A tryptophan flanked by leucine and valine side chains is the landmark of this site on a CBS domain-containing protein from Piscirickettsiaceae. The binder is a 67-residue minibinder, an N-terminal loop followed by two helices. Every structure here is a model, and every gain, loss or tie is a computational estimate rather than a measurement.

Target sequence: MFIVYSPEGRNRIGQPDPARQPLRVDRTKPSSEVEESPDFPMPQASTSHASGGAQAAAHYASVQEEHARRVVVKIGEIMSSPVVTATPDMPLVEAWQRMQDRKINHLPVINEVTRGVIGLVSSHLILMHAIVDENNQLLLENSVSTVADVMETSVLTTRAETDIRRAAQAMSVYEIGCLPIMDDQEHLTGMVTLSDIVKRLGEEPPLEIYA

Starting binder: HKFIFSEEQFEEFERYLEEEIKKVKKVIEDFKKSDDDDEDRIIFRILMRYLRELMNLLEELRRRRRQ

Structure prediction before any mutation:
Amino acid sequence: MFIVYSPEGRNRIGQPDPARQPLRVDRTKPSSEVEESPDFPMPQASTSHASGGAQAAAHYASVQEEHARRVVVKIGEIMSSPVVTATPDMPLVEAWQRMQDRKINHLPVINEVTRGVIGLVSSHLILMHAIVDENNQLLLENSVSTVADVMETSVLTTRAETDIRRAAQAMSVYEIGCLPIMDDQEHLTGMVTLSDIVKRLGEEPPLEIYA
Amino acid sequence: HKFIFSEEQFEEFERYLEEEIKKVKKVIEDFKKSDDDDEDRIIFRILMRYLRELMNLLEELRRRRRQ
């Protein structure tokens, strides 16, 4: 599930077009099956075509099927927690320093009263408002001073149960590198970035992620 | 005093970007050696985009230093 938080409110992503809204009213979704990816083997009439022998083909099919089922990675398994955050009134200088000290490039921006996510600030956004003086030092331009001055206010979020492949698709489609993770009470519980994905993939044996 | 990015902060950020780029390139290379399933294509596309974003950011950082 993906939700966009913006100044106009919140919108669920993937909601059907009104003209296509499903009429199904299955209010209870009891069981079960919705877990691991599509594991089925379509009983496609693919006869086998064994070039070695039926036993070799059967063994191959069995190994392929086992691989296809093995790994579903959920965002909650790779996310950063606890989350380092910013506030809209935070000076950009402090936000930059916080990101450098923690070796991160994004800060979700929260409203301290509601504790909701209201924005996202990044090292890139801050750098785009910097100028270089005669001493080869970066200064913030005069028009900006706080996180609210530069932050993105339309923020795509997801849940810890989201499959990494769906998260990657969302990051690709919306051209974003960071997804704050929200719980059922709309509280920020974690964050996943492309850096987190790279770090996990580089430190562990490769995980196969199945469609 | 206003916020000023020192020469040291520039060099540290540049080094961080260079190290991250190296990490991403290695992960991409490992993915090319694995099977070429559809799942690999999704992750590969994301990794290539991240690499491009890092390289663009490094170039922007260097451009601003050149003055």

That tryptophan is the target's W96, and the binder starts with F3, F5 and F13 against it. Its helices also cover the target's H124 and L127 and a hydrophobic stretch from L194 to L201. Swaps always refer to the binder, and the starting design is the current lead until a variant beats it.

The first variant, F3N with E60L, is predicted to be tolerated, with no real change. The loop trades phenylalanine packing on the target's V93, W96 and L140 for a hydrogen bond to Q137, while L60 in helix 2 settles onto L127, which the glutamate only grazed. Neither swap is kept.

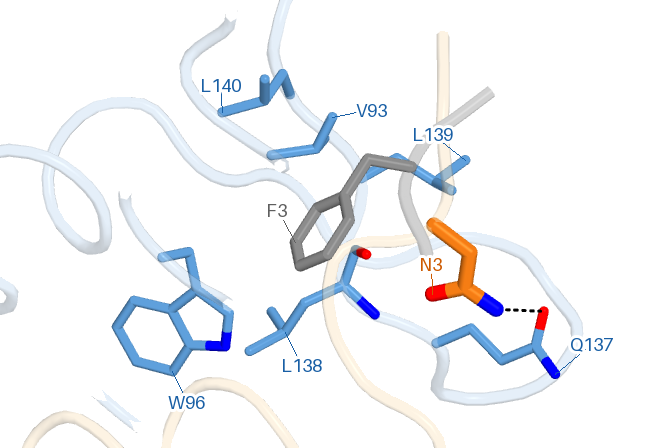
F3N beside the target's V93, W96, Q137 and L140, with the old side chain gray, the new one orange and target residues blue. Here and below, any dashes link polar atoms that lie close in one sampled model; the discussion ignores those that don't recur across predictions.

F5N with I46E underperforms in silico. No reliable pose emerges, so I can only reason from what is removed. F5 lay on the target's W96 and L138, and I46, in helix 2, on A168, M171, S172 and L194. Both surfaces are largely nonpolar, and either could be a poor home for a polar replacement.

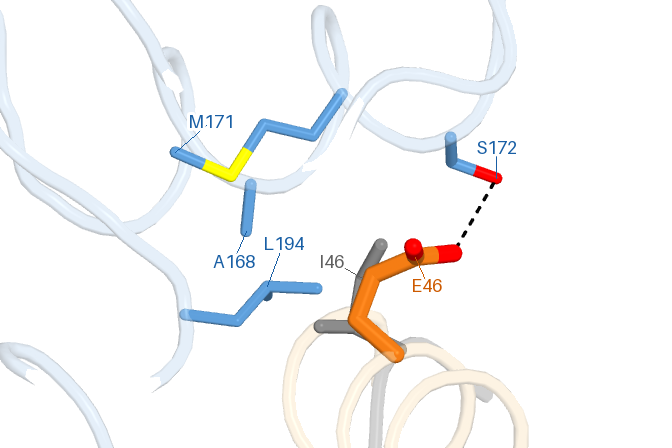
I46E with the target's A168, M171, S172 and L194.

Predicted affinity is lower for D35E plus Y50R, again without a trustworthy pose. D35, in the loop between the helices, had no stable contact. I suspect the arginine more, since it puts a charge where the ring of Y50 covered the target's L194, S195 and V198.

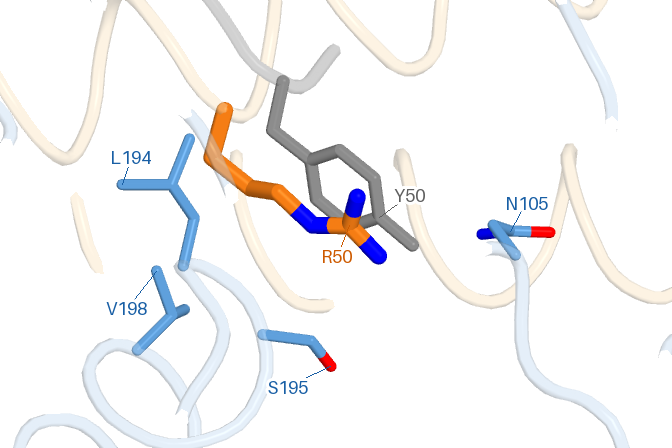
Y50R near the target's L194, S195 and V198.

Y16F with L61E scores below the current lead, and the complex cannot be modelled with confidence. Helix 1 loses the hydroxyl that bonded to the target's N105, and helix 2 gets a carboxylate where leucine met L127. Either could be responsible.

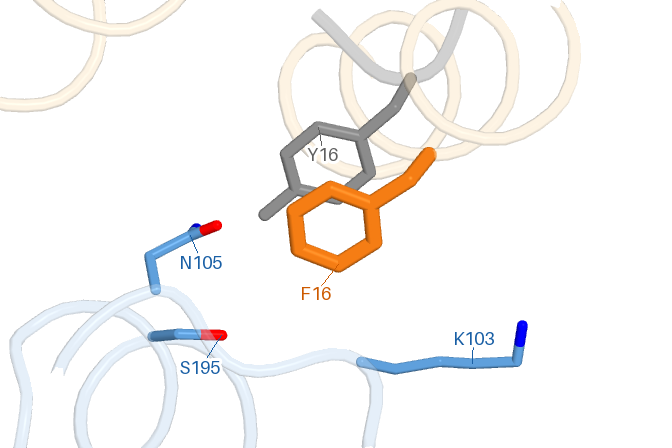
Y16F alongside the target's K103, N105 and S195.

Combining F10K and Y50I is predicted to be damaging. The placement is uncertain here too, but the swaps remove rings from the target's L138 and from the patch around V198. Lysine is a poor partner for leucine, and isoleucine, though hydrophobic, may lack the tyrosine's reach.

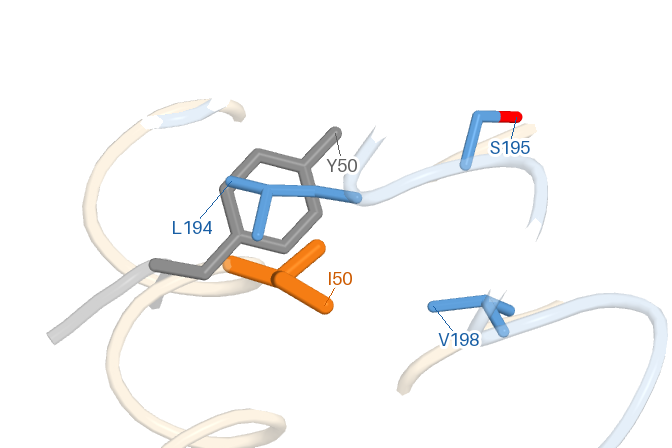
Y50I with the target's L194, S195 and V198.

F13L, Y16Q and L61V together score level with the current lead and are not adopted. In a shifted pose, L13 still rests on the target's W96, Q16 only brushes Q100 and K103, and V61 hardly reaches L127. The tyrosine's bond to N105 seems dispensable here, perhaps offset by F5 spreading onto L139 and L140.

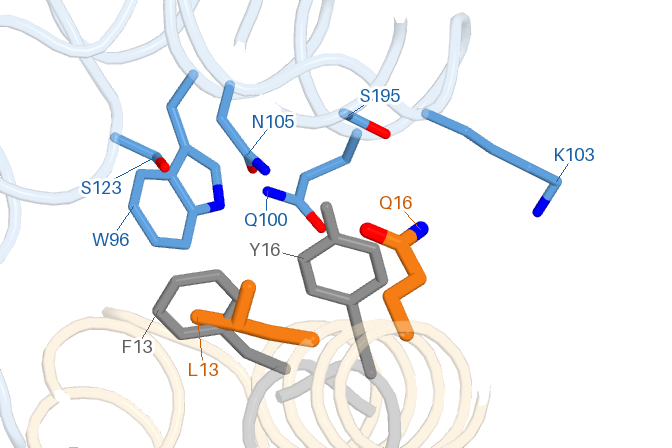
F13L and Y16Q among the target's W96, Q100, K103 and N105.

The helix 2 pair L57D and R64L outperforms the starting design in silico by a wide margin. Where leucine simply leaned on the target's H124, D57 hydrogen-bonds to it and also touches L127. L64 gives up the arginine's bond to the A130 backbone and packs against A130, V132 and L138, while the binder's F5 gains L139 and L140. Each side chain plausibly matches its surroundings better, though I cannot divide the credit. This becomes the current lead.

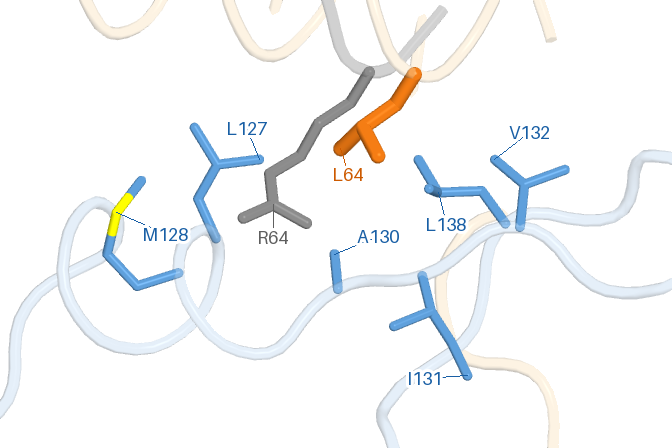
R64L beside the target's L127, A130, V132 and L138.

Predicted affinity is essentially unchanged by I46F with R49W, so the current lead stands. The pose moves, and F46 leaves the target's M171 and S172 for I197, V198 and L201. W49 covers the vacated residues but forfeits the arginine's hydrogen bonds to the M171 and I176 backbone. New packing may roughly repay those bonds and the binder's F13 slipping off W96.

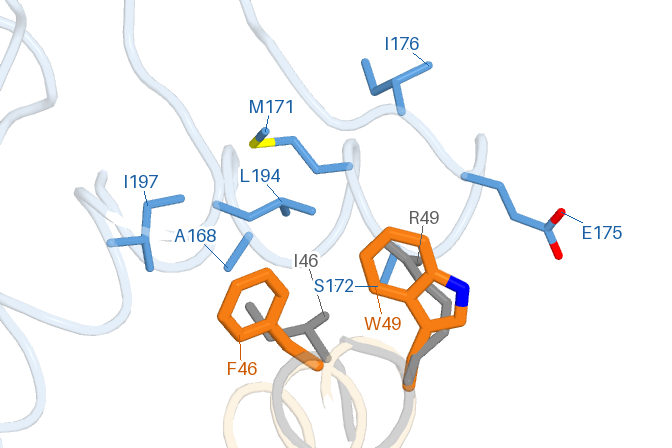
I46F and R49W near the target's M171, S172, L194 and I197, with the old binder laid onto the new pose.

F3Q, K23R and E60L are predicted to be tolerated, but bring no gain and are dropped. F3 only skims the target in the current lead, whereas Q3 hydrogen-bonds to the backbone of L92, V93 and S145. Position 23 in helix 1 stays marginal, and L60 lies on L127 as the glutamate did. The contacts do not explain why the extra bonds earn nothing.

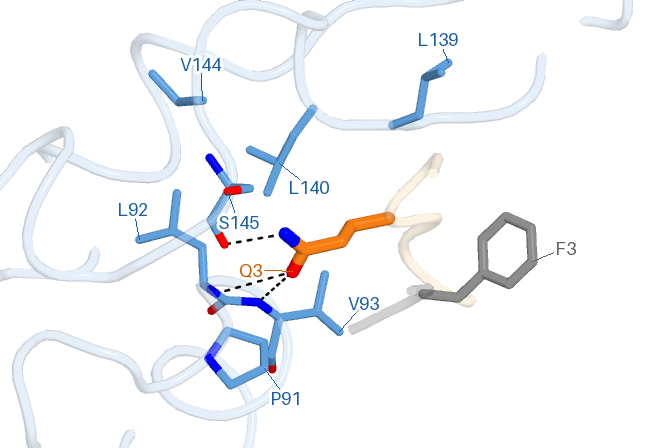
F3Q next to the target's L92, V93, L140 and S145.

E12R with Y16F, both in helix 1, is predicted to bind far worse. On paper R12 looks attractive, replacing a repulsion from the target's D101 with a salt bridge and bonding to the Q100 backbone. F16 touches N105 but cannot hydrogen-bond to it, and the binder shifts. Both variants carrying F16 have lost ground, so a nonpolar ring may suit this polar spot badly, though it is never tested alone.

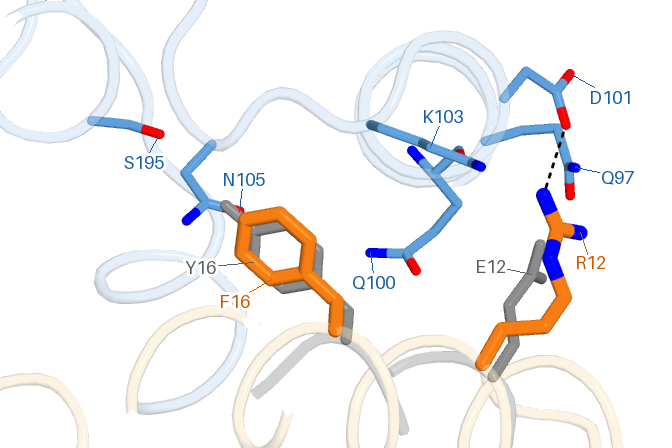
Y16F and E12R with the target's Q100, D101, K103 and N105.

K2H, F5T and D57S together score far below the current lead. F5 spanned the target's W96, A130, L138, L139 and L140, whereas threonine reaches only L138. S57 keeps the hydrogen bond to H124 but loses the packing around it. H2 gains backbone pairing with L140, yet the pose changes and helix 1 loses contact with S195 and V198. The missing ring is my main suspect.

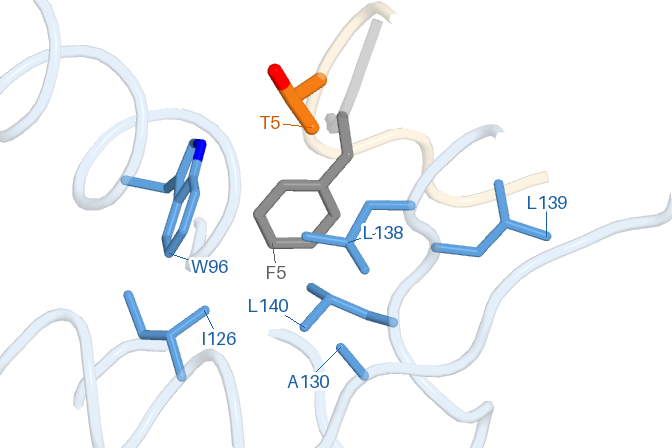
F5T amid the target's W96, A130, L138, L139 and L140.

Predicted affinity is much lower with F3D, E20Q and I46F. D3 brings a charge against the target's V93, and Q20 in helix 1 loses the glutamate's hydrogen bond to S195. F46 again abandons M171 and S172, now without W49 to cover them. Since F46 was tolerated in other company, it cannot simply take the blame.

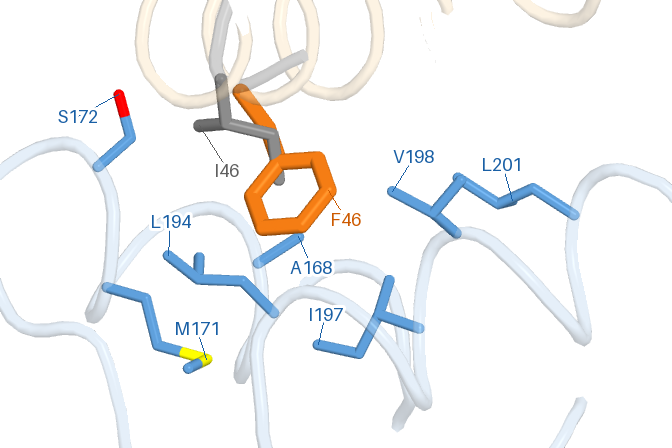
I46F with the target's A168, M171, S172, L194, I197 and V198.

Y16R, D36P and E39D prove advantageous in the prediction and give a new current lead. The tyrosine bonded only to the target's N105, but R16 also bonds to Q100 and the backbone of K103 and I104, as suits a long side chain rich in hydrogen-bond donors. The pose adjusts, and the binder's E12 forms a salt bridge with K103. P36 makes no lasting contact, and D39 withdraws from R165 and I209. Arginine is the likeliest contributor, although the other swaps could help by shaping the turn into helix 2.

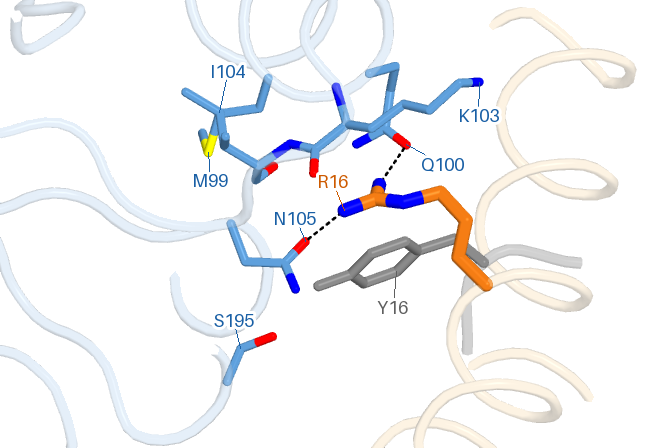
Y16R beside the target's Q100, K103, I104 and N105.

F5M with L47F underperforms badly in silico. Methionine keeps the target's W96 and the backbone pairing with L138, but lets go of I126, A130, L139 and L140, and the binder's F3 loses its own packing as the pose shifts. F47 in helix 2 presses on V198 and L201, which leucine scarcely reached. Hydrophobicity alone may not be enough at position 5, or the added bulk at 47 may displace the binder.

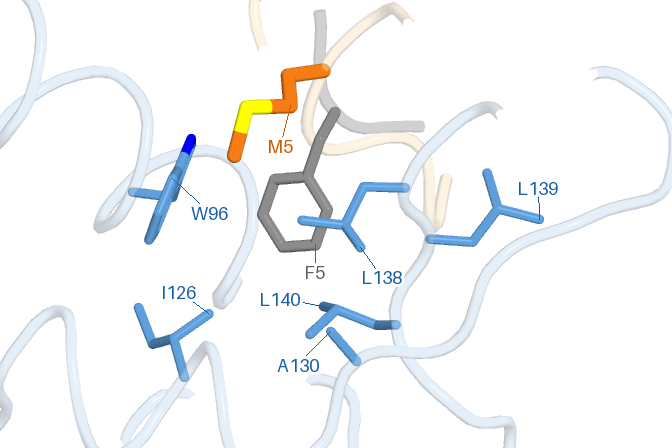
F5M with the target's W96, I126, A130, L138, L139 and L140.

Introducing F10Y and V24Y into helix 1 is predicted to be severely damaging. Y10 retains little of the phenylalanine's contact with the target's L138. Y24 still meets V198 and adds hydrogen bonds to S195, but the binder moves, E20 loses its own bond to S195, and V27 leaves L201. The larger side chain may be levering the helix out of place.

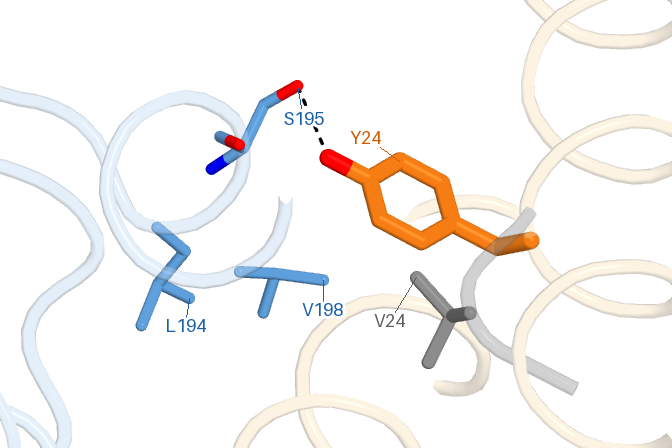
V24Y near the target's L194, S195 and V198.

R16K with I46V is predicted to bind worse. Lysine preserves the charge but bonds only to the target's Q100, and the smaller valine no longer reaches A168. Salt bridges from the binder's E12 to K103 and D37 to R70 also disappear. Both swaps look conservative, yet each thins the interface.

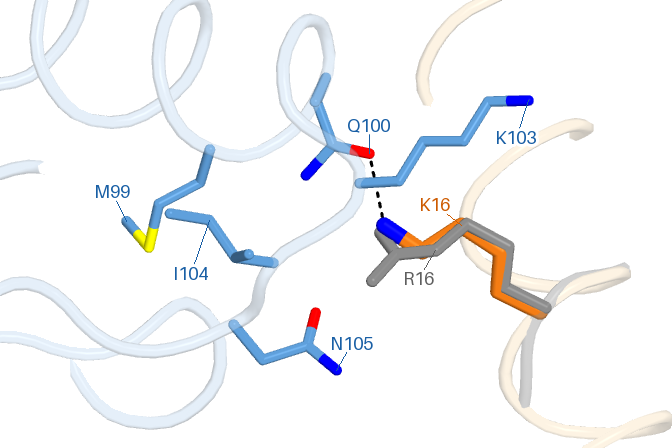
R16K among the target's Q100, K103, I104 and N105.

The best design overall carries Y16R, D36P, E39D, L57D and R64L. It is predicted to bind far better than the start, with a confidently modelled interface.

Final binder: HKFIFSEEQFEEFERRLEEEIKKVKKVIEDFKKSDPDDDDRIIFRILMRYLRELMNDLEELRRLRRQ

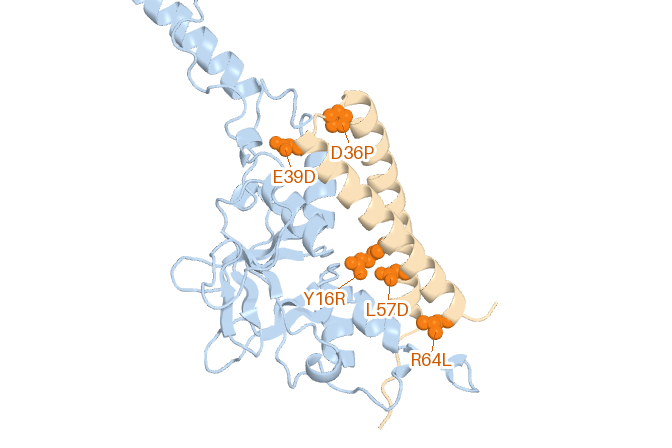
The final complex, with the target pale blue, the binder pale orange and side chains that differ from the start as orange spheres.

The predictions favor hydrophobic anchors with well-placed polar groups between them, bearing in mind that no swap was tested alone. On the binder, they favor phenylalanine at 5 between the target's W96 and its L138 strand, supported by F10, a hydrophobic residue at 13, and leucine at 64 against A130 and V132. Around the target's L194 and V198, they favor keeping the binder's I46, Y50 and compact V24. The preferred polar partners are R16 for the target's Q100 to N105 segment, E20 for S195 and D57 for H124, while positions 3 and 60 have some latitude.

They disfavor variants that replace F5 or Y50, put charges on the hydrophobic anchors, place phenylalanine at 16 or add bulk at 24 or 47. A new hydrogen bond or salt bridge seems worth little if the binder gives up established contacts to make it.